A binder for the DUF4265 domain-containing protein of Actinomycetes faces a chemically mixed surface. The site combines strands and helices with proline-rich loops, and its aromatic and aliphatic side chains lie among charged ones. The problem is to cover the nonpolar groups without leaving their polar neighbours deprived of both water and a partner.

The target sequence is: MMDTVGEMIKLWFKFVPRPGWLPQDTEGMWATRVGEDTAVVENAAFLQDGVAEGDVVRYTTDADGLHWALERVSASGNCTIRVVPIPSGPLGRDAHAVHQRLAVFGLGGEVFSDAFPMVAFTVPADADLAGVKALLEQGQSDGWWHFEVGCGTPEWWDA

The starting design is an 84-residue minibinder: MKELTKEEFKKELEEFLKEMEEIALEYREEKGDELNEEESLRDIKVYYALMRYGLEDIYEKNHSIDIKESYEKIFSDPDFRVKL

In silico complex, binder last:
């Protein structure tokens, strides 16, 4: 009799690196157990695609006690959007400035560290998706940042 | 952590970043036509510039660094995540 529901675990994802991108093939994320072999993802993904904060993922535990993600069993409906400020641009290396530009939409963000100011946003399904997309595209056109979609929904793509 | 002079650090950092860029470009060639070439190269250079700045900041704080270990911790370990 062990109560594992609600336990915070570190969940590792293994993936094929995107061609022409960073060669990293693993990423760790915090997750909360919701079943014996399932957990809810608690971070926005920085490297991998196709997973969003709030997704329920099945996992396995290896002989060393590491938890490895398998398939997503329930989609949260959230998008993952990653924004990288251009260092020579108006925002410099300032992750807080990036976050502040999208604060009008009420989005929370995560930064990996002050040393690497990529901001990962979780964009909920009920956000102003068209407004967020328009701002991201305008900022990219204006040389403020590059952005990419780590996890999109049909609603995101149709916006 | 490895103590390095500033000159040693700069040399190791340049070698590491060059190796990483070469791996990314070779991997792109192996996968063929998945990316717009100009946009892909621009994106990689932005990430490598930020990576350089981050590794330099770690070195300056400590006058020592394990570049590969620091890179891996910066990118993959969620203990370093900061909520905004």
């Amino acid at each position: 009799m062990m109560d594992t529901v609600g336990e915070m675990i570190k969940l590792w994802f293994k993936f094929v690196p995107r061609p022409g991108w960073l060669p990293q093939d693993t990423e760790g994320m915090w997750a909360t157990r919701v079943g014996e072999d399932t957990a809810v993802v608690e971070n926005a993904a920085f490297l991998q695609d196709g997973v969003a904060e709030g997704d329920v993922v099945r996992y396995t535990t290896d002989a060393d006690g590491l938890h490895w993600a398998l398939e997503r069993v329930s989609a949260s409906g959230n998008c993952t959007i990653r924004v990288v400020p251009i260092p020579s641009g108006p925002l410099g290396r300032d992750a807080h400035a990036v976050h502040q530009r999208l604060a009008v939409f009420g989005l929370g963000g995560e930064v990996f560290s002050d040393a690497f100011p990529m901001v990962a946003f979780t964009v909920p399904a009920d956000a102003d998706l068209a407004g967020v997309k328009a701002l991201l595209e305008q900022g990219q056109s204006d040389g403020w940042w590059h952005f990419e979609v780590g996890c999109g929904t049909p609603e995101w793509w149709d916006a | 952590m490895k103590e390095l002079t500033k000159e040693e650090f700069k040399k190791e950092l340049e070698e590491f970043l060059k190796e990483m860029e070469e791996i990314a470009l070779e991997y792109r060639e192996e996968k063929g036509d998945e990316l717009n070439e100009e946009e892909s190269l621009r994106d990689i250079k932005v990430y490598y510039a930020l990576m350089r700045y981050g590794l330099e900041d770690i070195y300056e704080k400590n006058h020592s660094i394990d570049i590969k270990e620091s890179y891996e911790k910066i990118f993959s370990d969620p203990d370093f995540r900061v909520k905004l």

All structures here are models, and every effect on binding is a prediction drawn from them, not a measurement. Each step applies mutations to the incumbent, the best binder so far, and is judged against it.

Step 1 combines I44Q+D79Y, in the binder's second helix and C-terminal loop. The starting design has no reliable placement on the target, so the contacts of its residues are unknown. The variant ranks lower and is dropped. It cannot be placed either, which leaves the loss without a structural explanation.

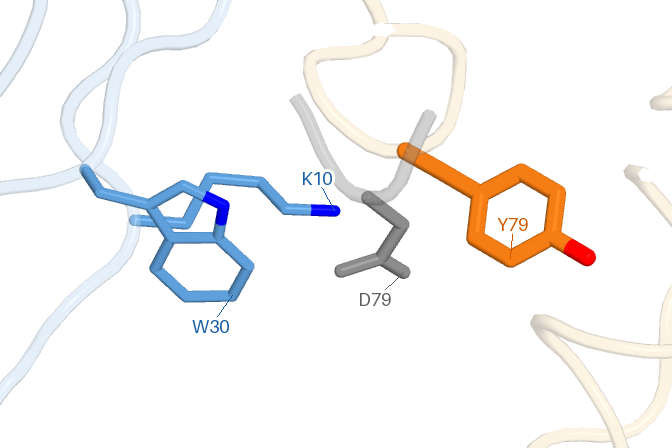
D79Y near target K10 and W30, with the old side chain gray, the new one orange and target residues blue. Throughout, dashed lines are the polar contacts of just the one model drawn; the description keeps to bonds found in a majority of the models.

Step 2, L50Y, exchanges a helix 2 leucine of unknown contacts for an aromatic residue. The ranking is essentially unchanged, and leucine stays. The model does settle on a pose, with the tyrosine against target V84, P85, P87, R93, F116 and P117 and hydrogen-bonded to the backbone of P85 and G92. Plausible contacts alone thus do not ensure a predicted gain.

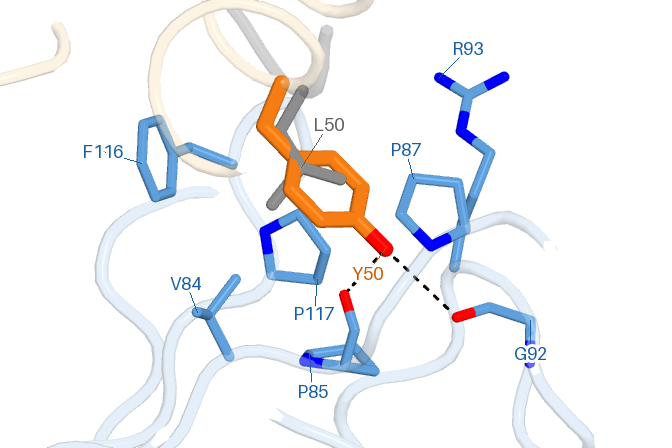
L50Y with target V84, P85, P87, G92, R93, F116 and P117.

In step 3, D57W+L84V replaces a helix 2 acid with a bulky ring and shortens the terminal residue, neither having defined partners. The result is expected to be a weaker binder. Its placement remains uncertain, and the cost cannot be assigned to either mutation.

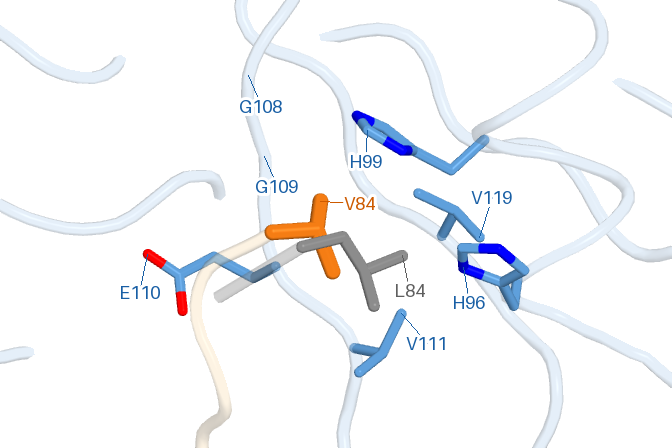
L84V among target H96, H99, G109, V111 and V119.

Step 4, Y27F, removes a hydroxyl from helix 1, where contacts are likewise unresolved. The calculation shows no real preference, and the incumbent stands. No dependable pose emerges to show what the ring does.

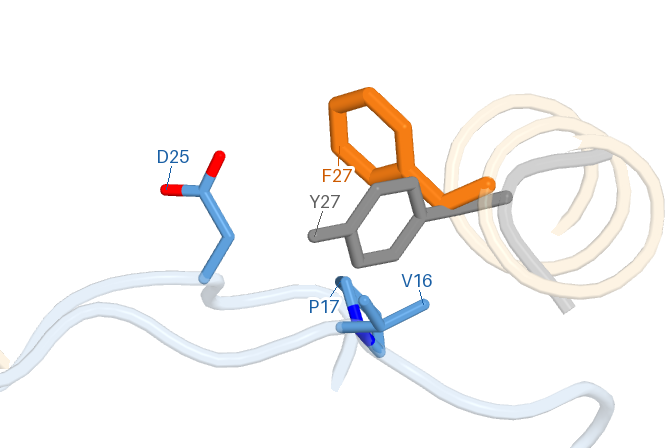
Y27F near target V16, P17 and D25, with the old binder superposed on the new pose.

Step 5 introduces R42P at a helix 2 arginine with no assigned partner. The variant ranks about level and is not retained. Proline usually strains a helix, but a tie between two designs that cannot be placed says little about tolerance.

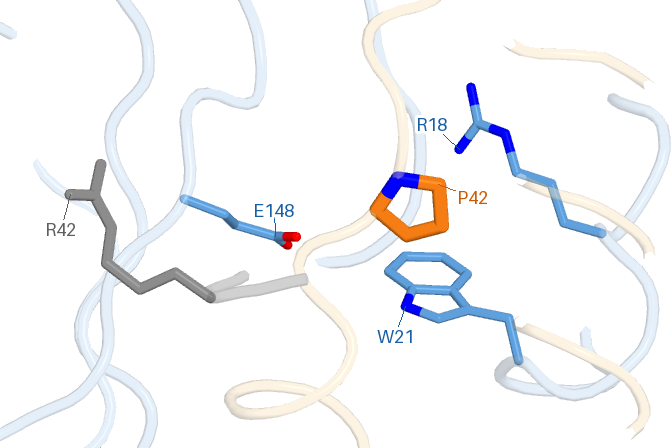
R42P near target R18, W21 and E148, with the old binder overlaid on the new pose.

Step 6, Y47M+M51I, alters two residues a turn apart in helix 2, both of unknown contacts. This design is predicted to bind more tightly and becomes the incumbent. It has a defined pose, in which binder M47 meets target W21, L22, F116 and M118, while binder I51 rests on target F116. Matching nonpolar surfaces may explain the gain, although neither mutation is tested alone.

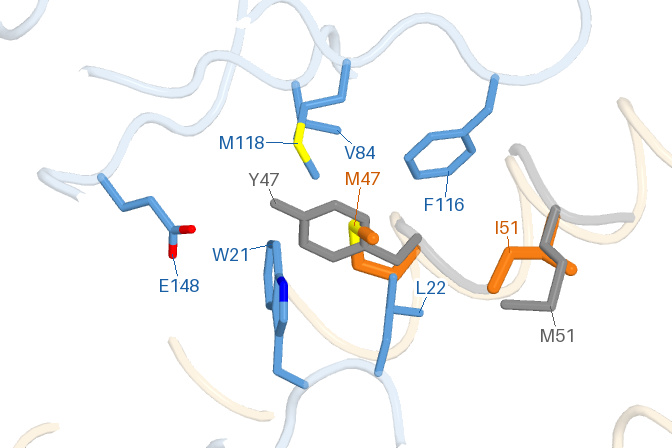
Y47M+M51I with target W21, L22, V84, F116, M118 and E148.

Step 7 makes K31Y+F75R. The helix 1 lysine lies against target P19, and the loop phenylalanine against target L22, L47 and F116. The pair is strongly disfavored by the calculation, and the binder loses its defined placement. Putting a charge into a hydrophobic patch is a likely cause, though the new tyrosine may contribute.

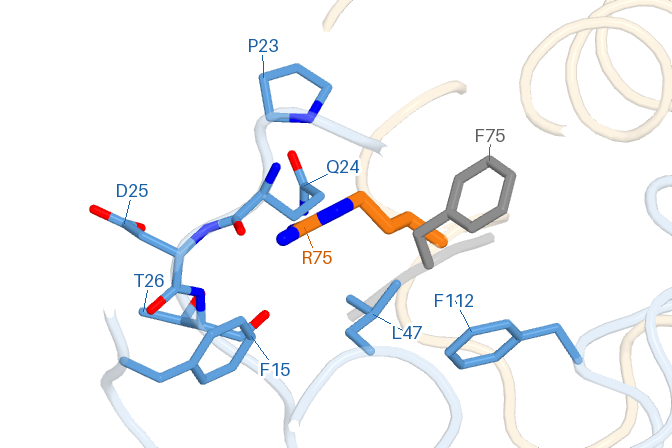
F75R near target F15, P23, Q24, L47 and F112, with the variant superposed on the earlier pose.

Step 8, D43S, changes a helix 2 aspartate that touches target W21 and hydrogen-bonds to target H146. The variant is expected to be a much stronger binder and is carried forward. Serine keeps the tryptophan contact and hydrogen-bonds to target E148. The pose shifts, giving up some contacts while bringing binder I23 onto target P19 and G20, and binder E39 onto target W157. A small neutral hydroxyl probably suits the space between an indole and a carboxylate, where aspartate would face both desolvation and repulsion.

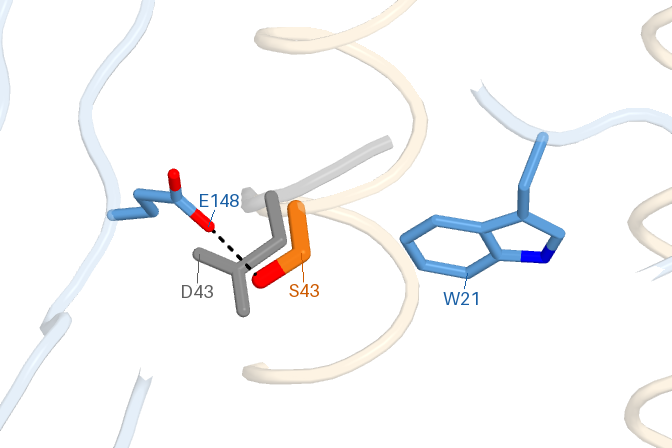
D43S with target W21 and E148, the old binder overlaid on the new pose.

In step 9, F75L replaces the loop phenylalanine, which now contacts target L22, Q24, F112 and F116. Predicted binding is about the same, so phenylalanine remains. Leucine reaches the same residues and also target L47, suggesting that this patch needs hydrophobic bulk more than aromaticity.

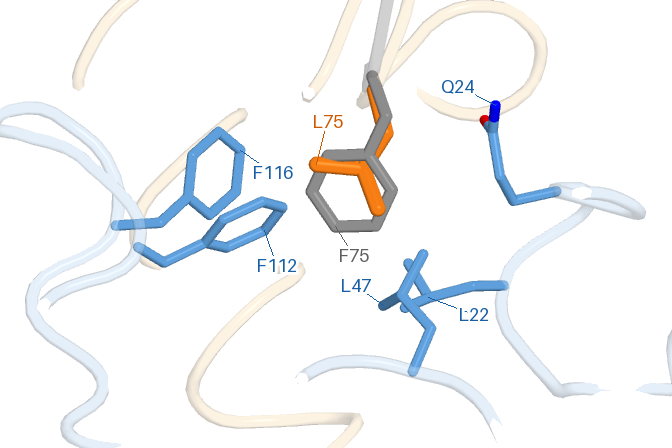
F75L with target L22, Q24, L47, F112 and F116.

Step 10 is R28V+M47Y. The helix 1 arginine has no persistent target contact, while the methionine lies on target W21 and L22. The combination ranks higher and becomes the incumbent. The valine joins binder A24 and Y27 in new contacts with target W21. The restored tyrosine fits against target W21, L22, L47 and M118, and hydrogen-bonds to target R82, E148 and the F46 backbone. Either fuller enclosure of the tryptophan or better filling of this pocket could account for the gain. Tyrosine's return also cautions against crediting its removal in step 6.

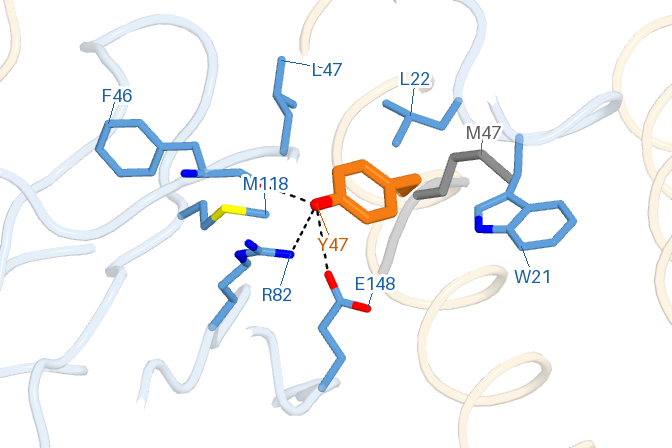
M47Y with target W21, L22, F46, L47, R82, M118 and E148.

Step 11, Y47F+E72K, removes that hydrogen-bonding hydroxyl and reverses a helix 3 charge that only grazes target P23 and Q24. The rank hardly moves, and neither mutation is kept. Phenylalanine loses the hydrogen bonds but preserves the nonpolar contacts, and the lysine stays peripheral. The ring therefore seems to matter more than its hydroxyl, although new contacts elsewhere may compensate.

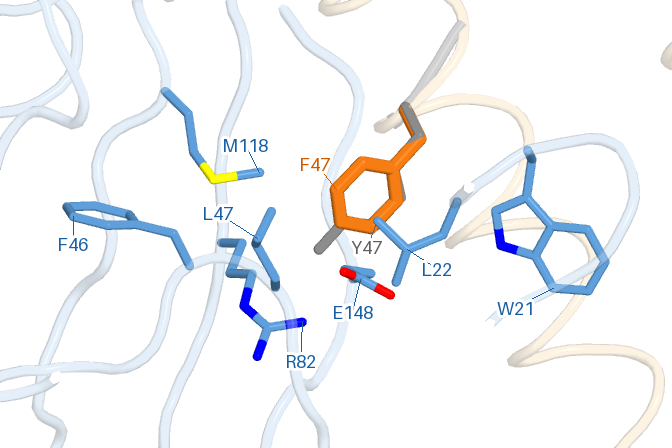
Y47F with target W21, L22, F46, L47, R82, M118 and E148.

Step 12 applies K45Y+L50V to helix 2, where the lysine leans on target H146 and the leucine on target V84, F116 and M118. The variant is predicted to bind far more weakly and has no trustworthy pose. Valine is shorter than leucine and less suited to a helix, so it may fail to span the patch, but crowding by the tyrosine is also possible.

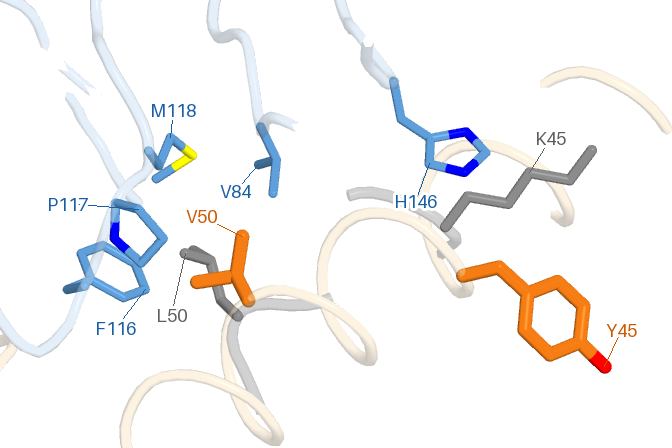
K45Y+L50V with target V84, F116, P117, M118 and H146.

In step 13, A49I+E72R enlarges a helix 2 alanine that sits on target V84 and replaces the glutamate at the fringe of target P23 and Q24. The design ranks far lower. Isoleucine contacts target P87 instead, and the binder shifts so that helix 1 loses contacts with target P19 and G20. Since a positive charge at binder position 72 is tolerated in step 11, excess bulk at position 49 is the likelier cause.

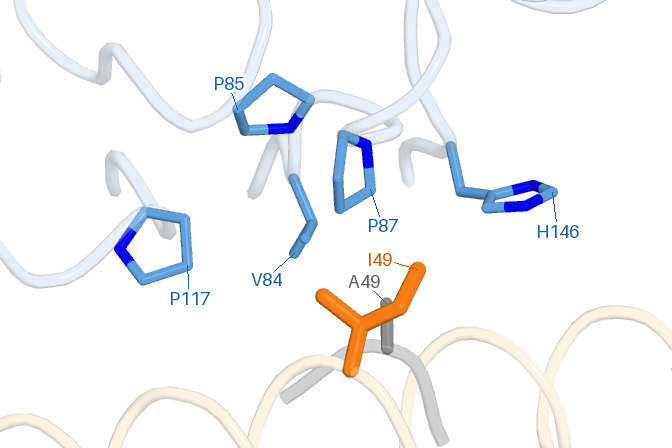
A49I with target V84, P85, P87, P117 and H146.

Step 14, I23L+K73F, alters a helix 1 isoleucine lying over target P19 and G20 and a helix 3 lysine without a regular partner. The calculation favors neither design, leaving the incumbent in place. Leucine covers the same loop residues and phenylalanine merely brushes target Q24, so little new surface is likely to be buried.

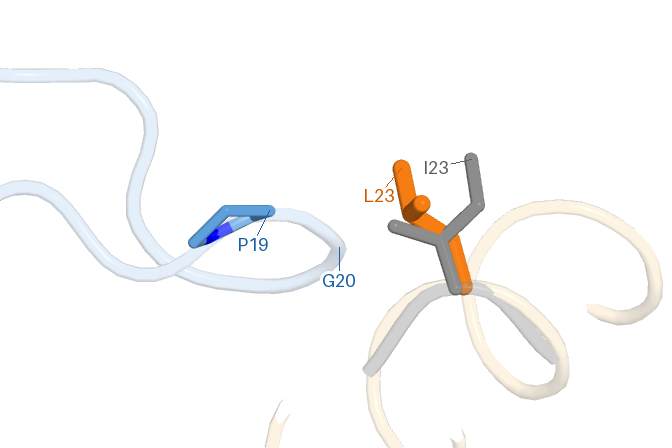
I23L beside target P19 and G20.

Step 15 pairs M20Q+D77E. The helix 1 methionine touches target G20, while the loop aspartate forms a salt bridge with target K10, contacts W12 and hydrogen-bonds to the G28 backbone. Expected binding is little changed, and the pair is set aside. Glutamine preserves the glycine contact, but glutamate holds none of the aspartate's partners. Those interactions may yield little net benefit in competition with water.

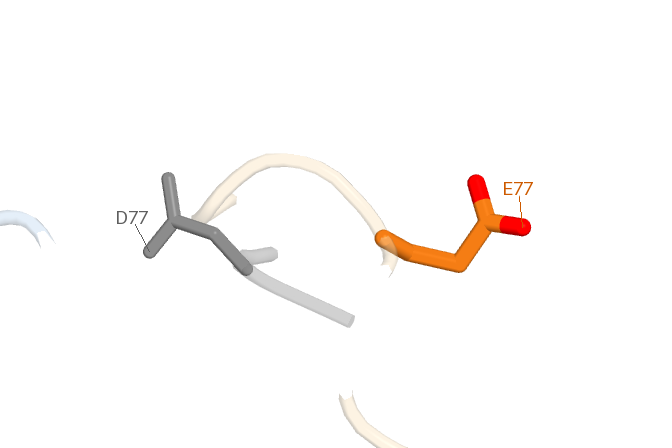
D77E with the old binder superposed on the new pose and no target residue near enough to draw.

Step 16 is R42K+I74L. The arginine pairs with target E137, hydrogen-bonds to Q140 and lies against F147, and the loop isoleucine touches target F116. The variant ranks alongside the incumbent without replacing it. Lysine retains only the salt bridge and leucine still meets target F116, suggesting that arginine's additional contacts are dispensable.

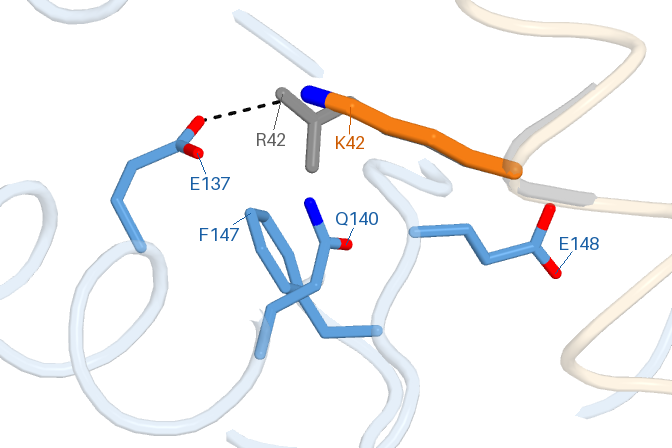
R42K with target E137, Q140, F147 and E148.

Step 17, M20I+Y27D, changes two helix 1 residues, the methionine on target G20 and the tyrosine on target P19 and W21. The calculation disfavors this pair. Isoleucine maintains the glycine contact, but aspartate reaches only the proline, and binder S43 loses a hydrogen bond to target W21. Given the tolerance of position 20 in step 15, exchanging a ring for a charge beside the tryptophan is the more probable cause.

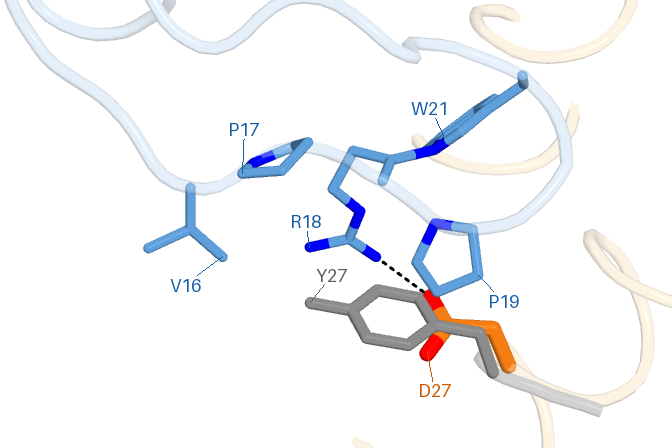
Y27D with target V16, P17, R18, P19 and W21.

In step 18, I23K+F80I replaces the isoleucine over target P19 and G20 and a loop phenylalanine on target S113. Predicted affinity stays roughly level, and the incumbent is kept. The lysine only skims the same residues, and the new isoleucine makes a glancing contact with target F112. Both original contacts therefore appear secondary.

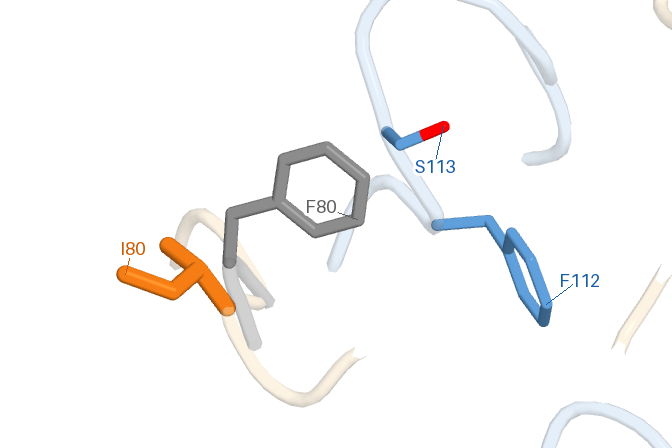
F80I near target F112 and S113.

The best design overall is the incumbent from step 10, which differs from the start by R28V+D43S+M51I. It has a confidently modelled interface and is predicted to bind far more tightly than the starting design.

Its sequence is: MKELTKEEFKKELEEFLKEMEEIALEYVEEKGDELNEEESLRSIKVYYALIRYGLEDIYEKNHSIDIKESYEKIFSDPDFRVKL

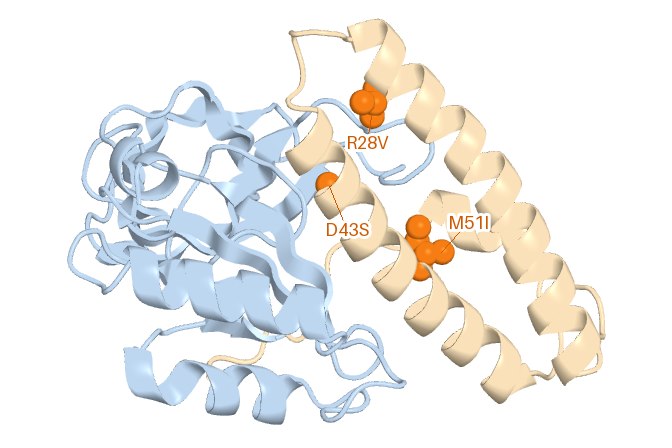
The final complex, with the target pale blue, the binder pale orange and side chains that differ from the start as orange spheres.

Taken together, the predictions favor a binder that surrounds target W21 and covers the adjoining nonpolar surface of L22, L47, V84, F112, F116 and M118. Helix 2 supplies the core. The clearest evidence is for a small, neutral hydrogen-bonding residue at binder position 43, between target W21 and E148. Paired mutations suggest, less securely, an aromatic ring at 47, a small side chain at 49, leucine at 50 and isoleucine at 51. In helix 1, a ring at 27 and valine at 28 complete the enclosure of the tryptophan, while loop position 75 accepts either phenylalanine or leucine.

The binder's tail extends the modelled interface, with R81 and K83 forming salt bridges to target glutamates and L84 lying among target H96, H99, V111 and V119, although no step isolates these contributions. Binder positions 20, 23, 42, 72, 73, 74, 77 and 80 each tolerate at least one substitution. What the predictions appear to disfavor is an acid beside target W21 at binder position 27 or 43, a positive charge at 75, added bulk at 49, and a shorter residue at 50 combined with a bulky ring at 45.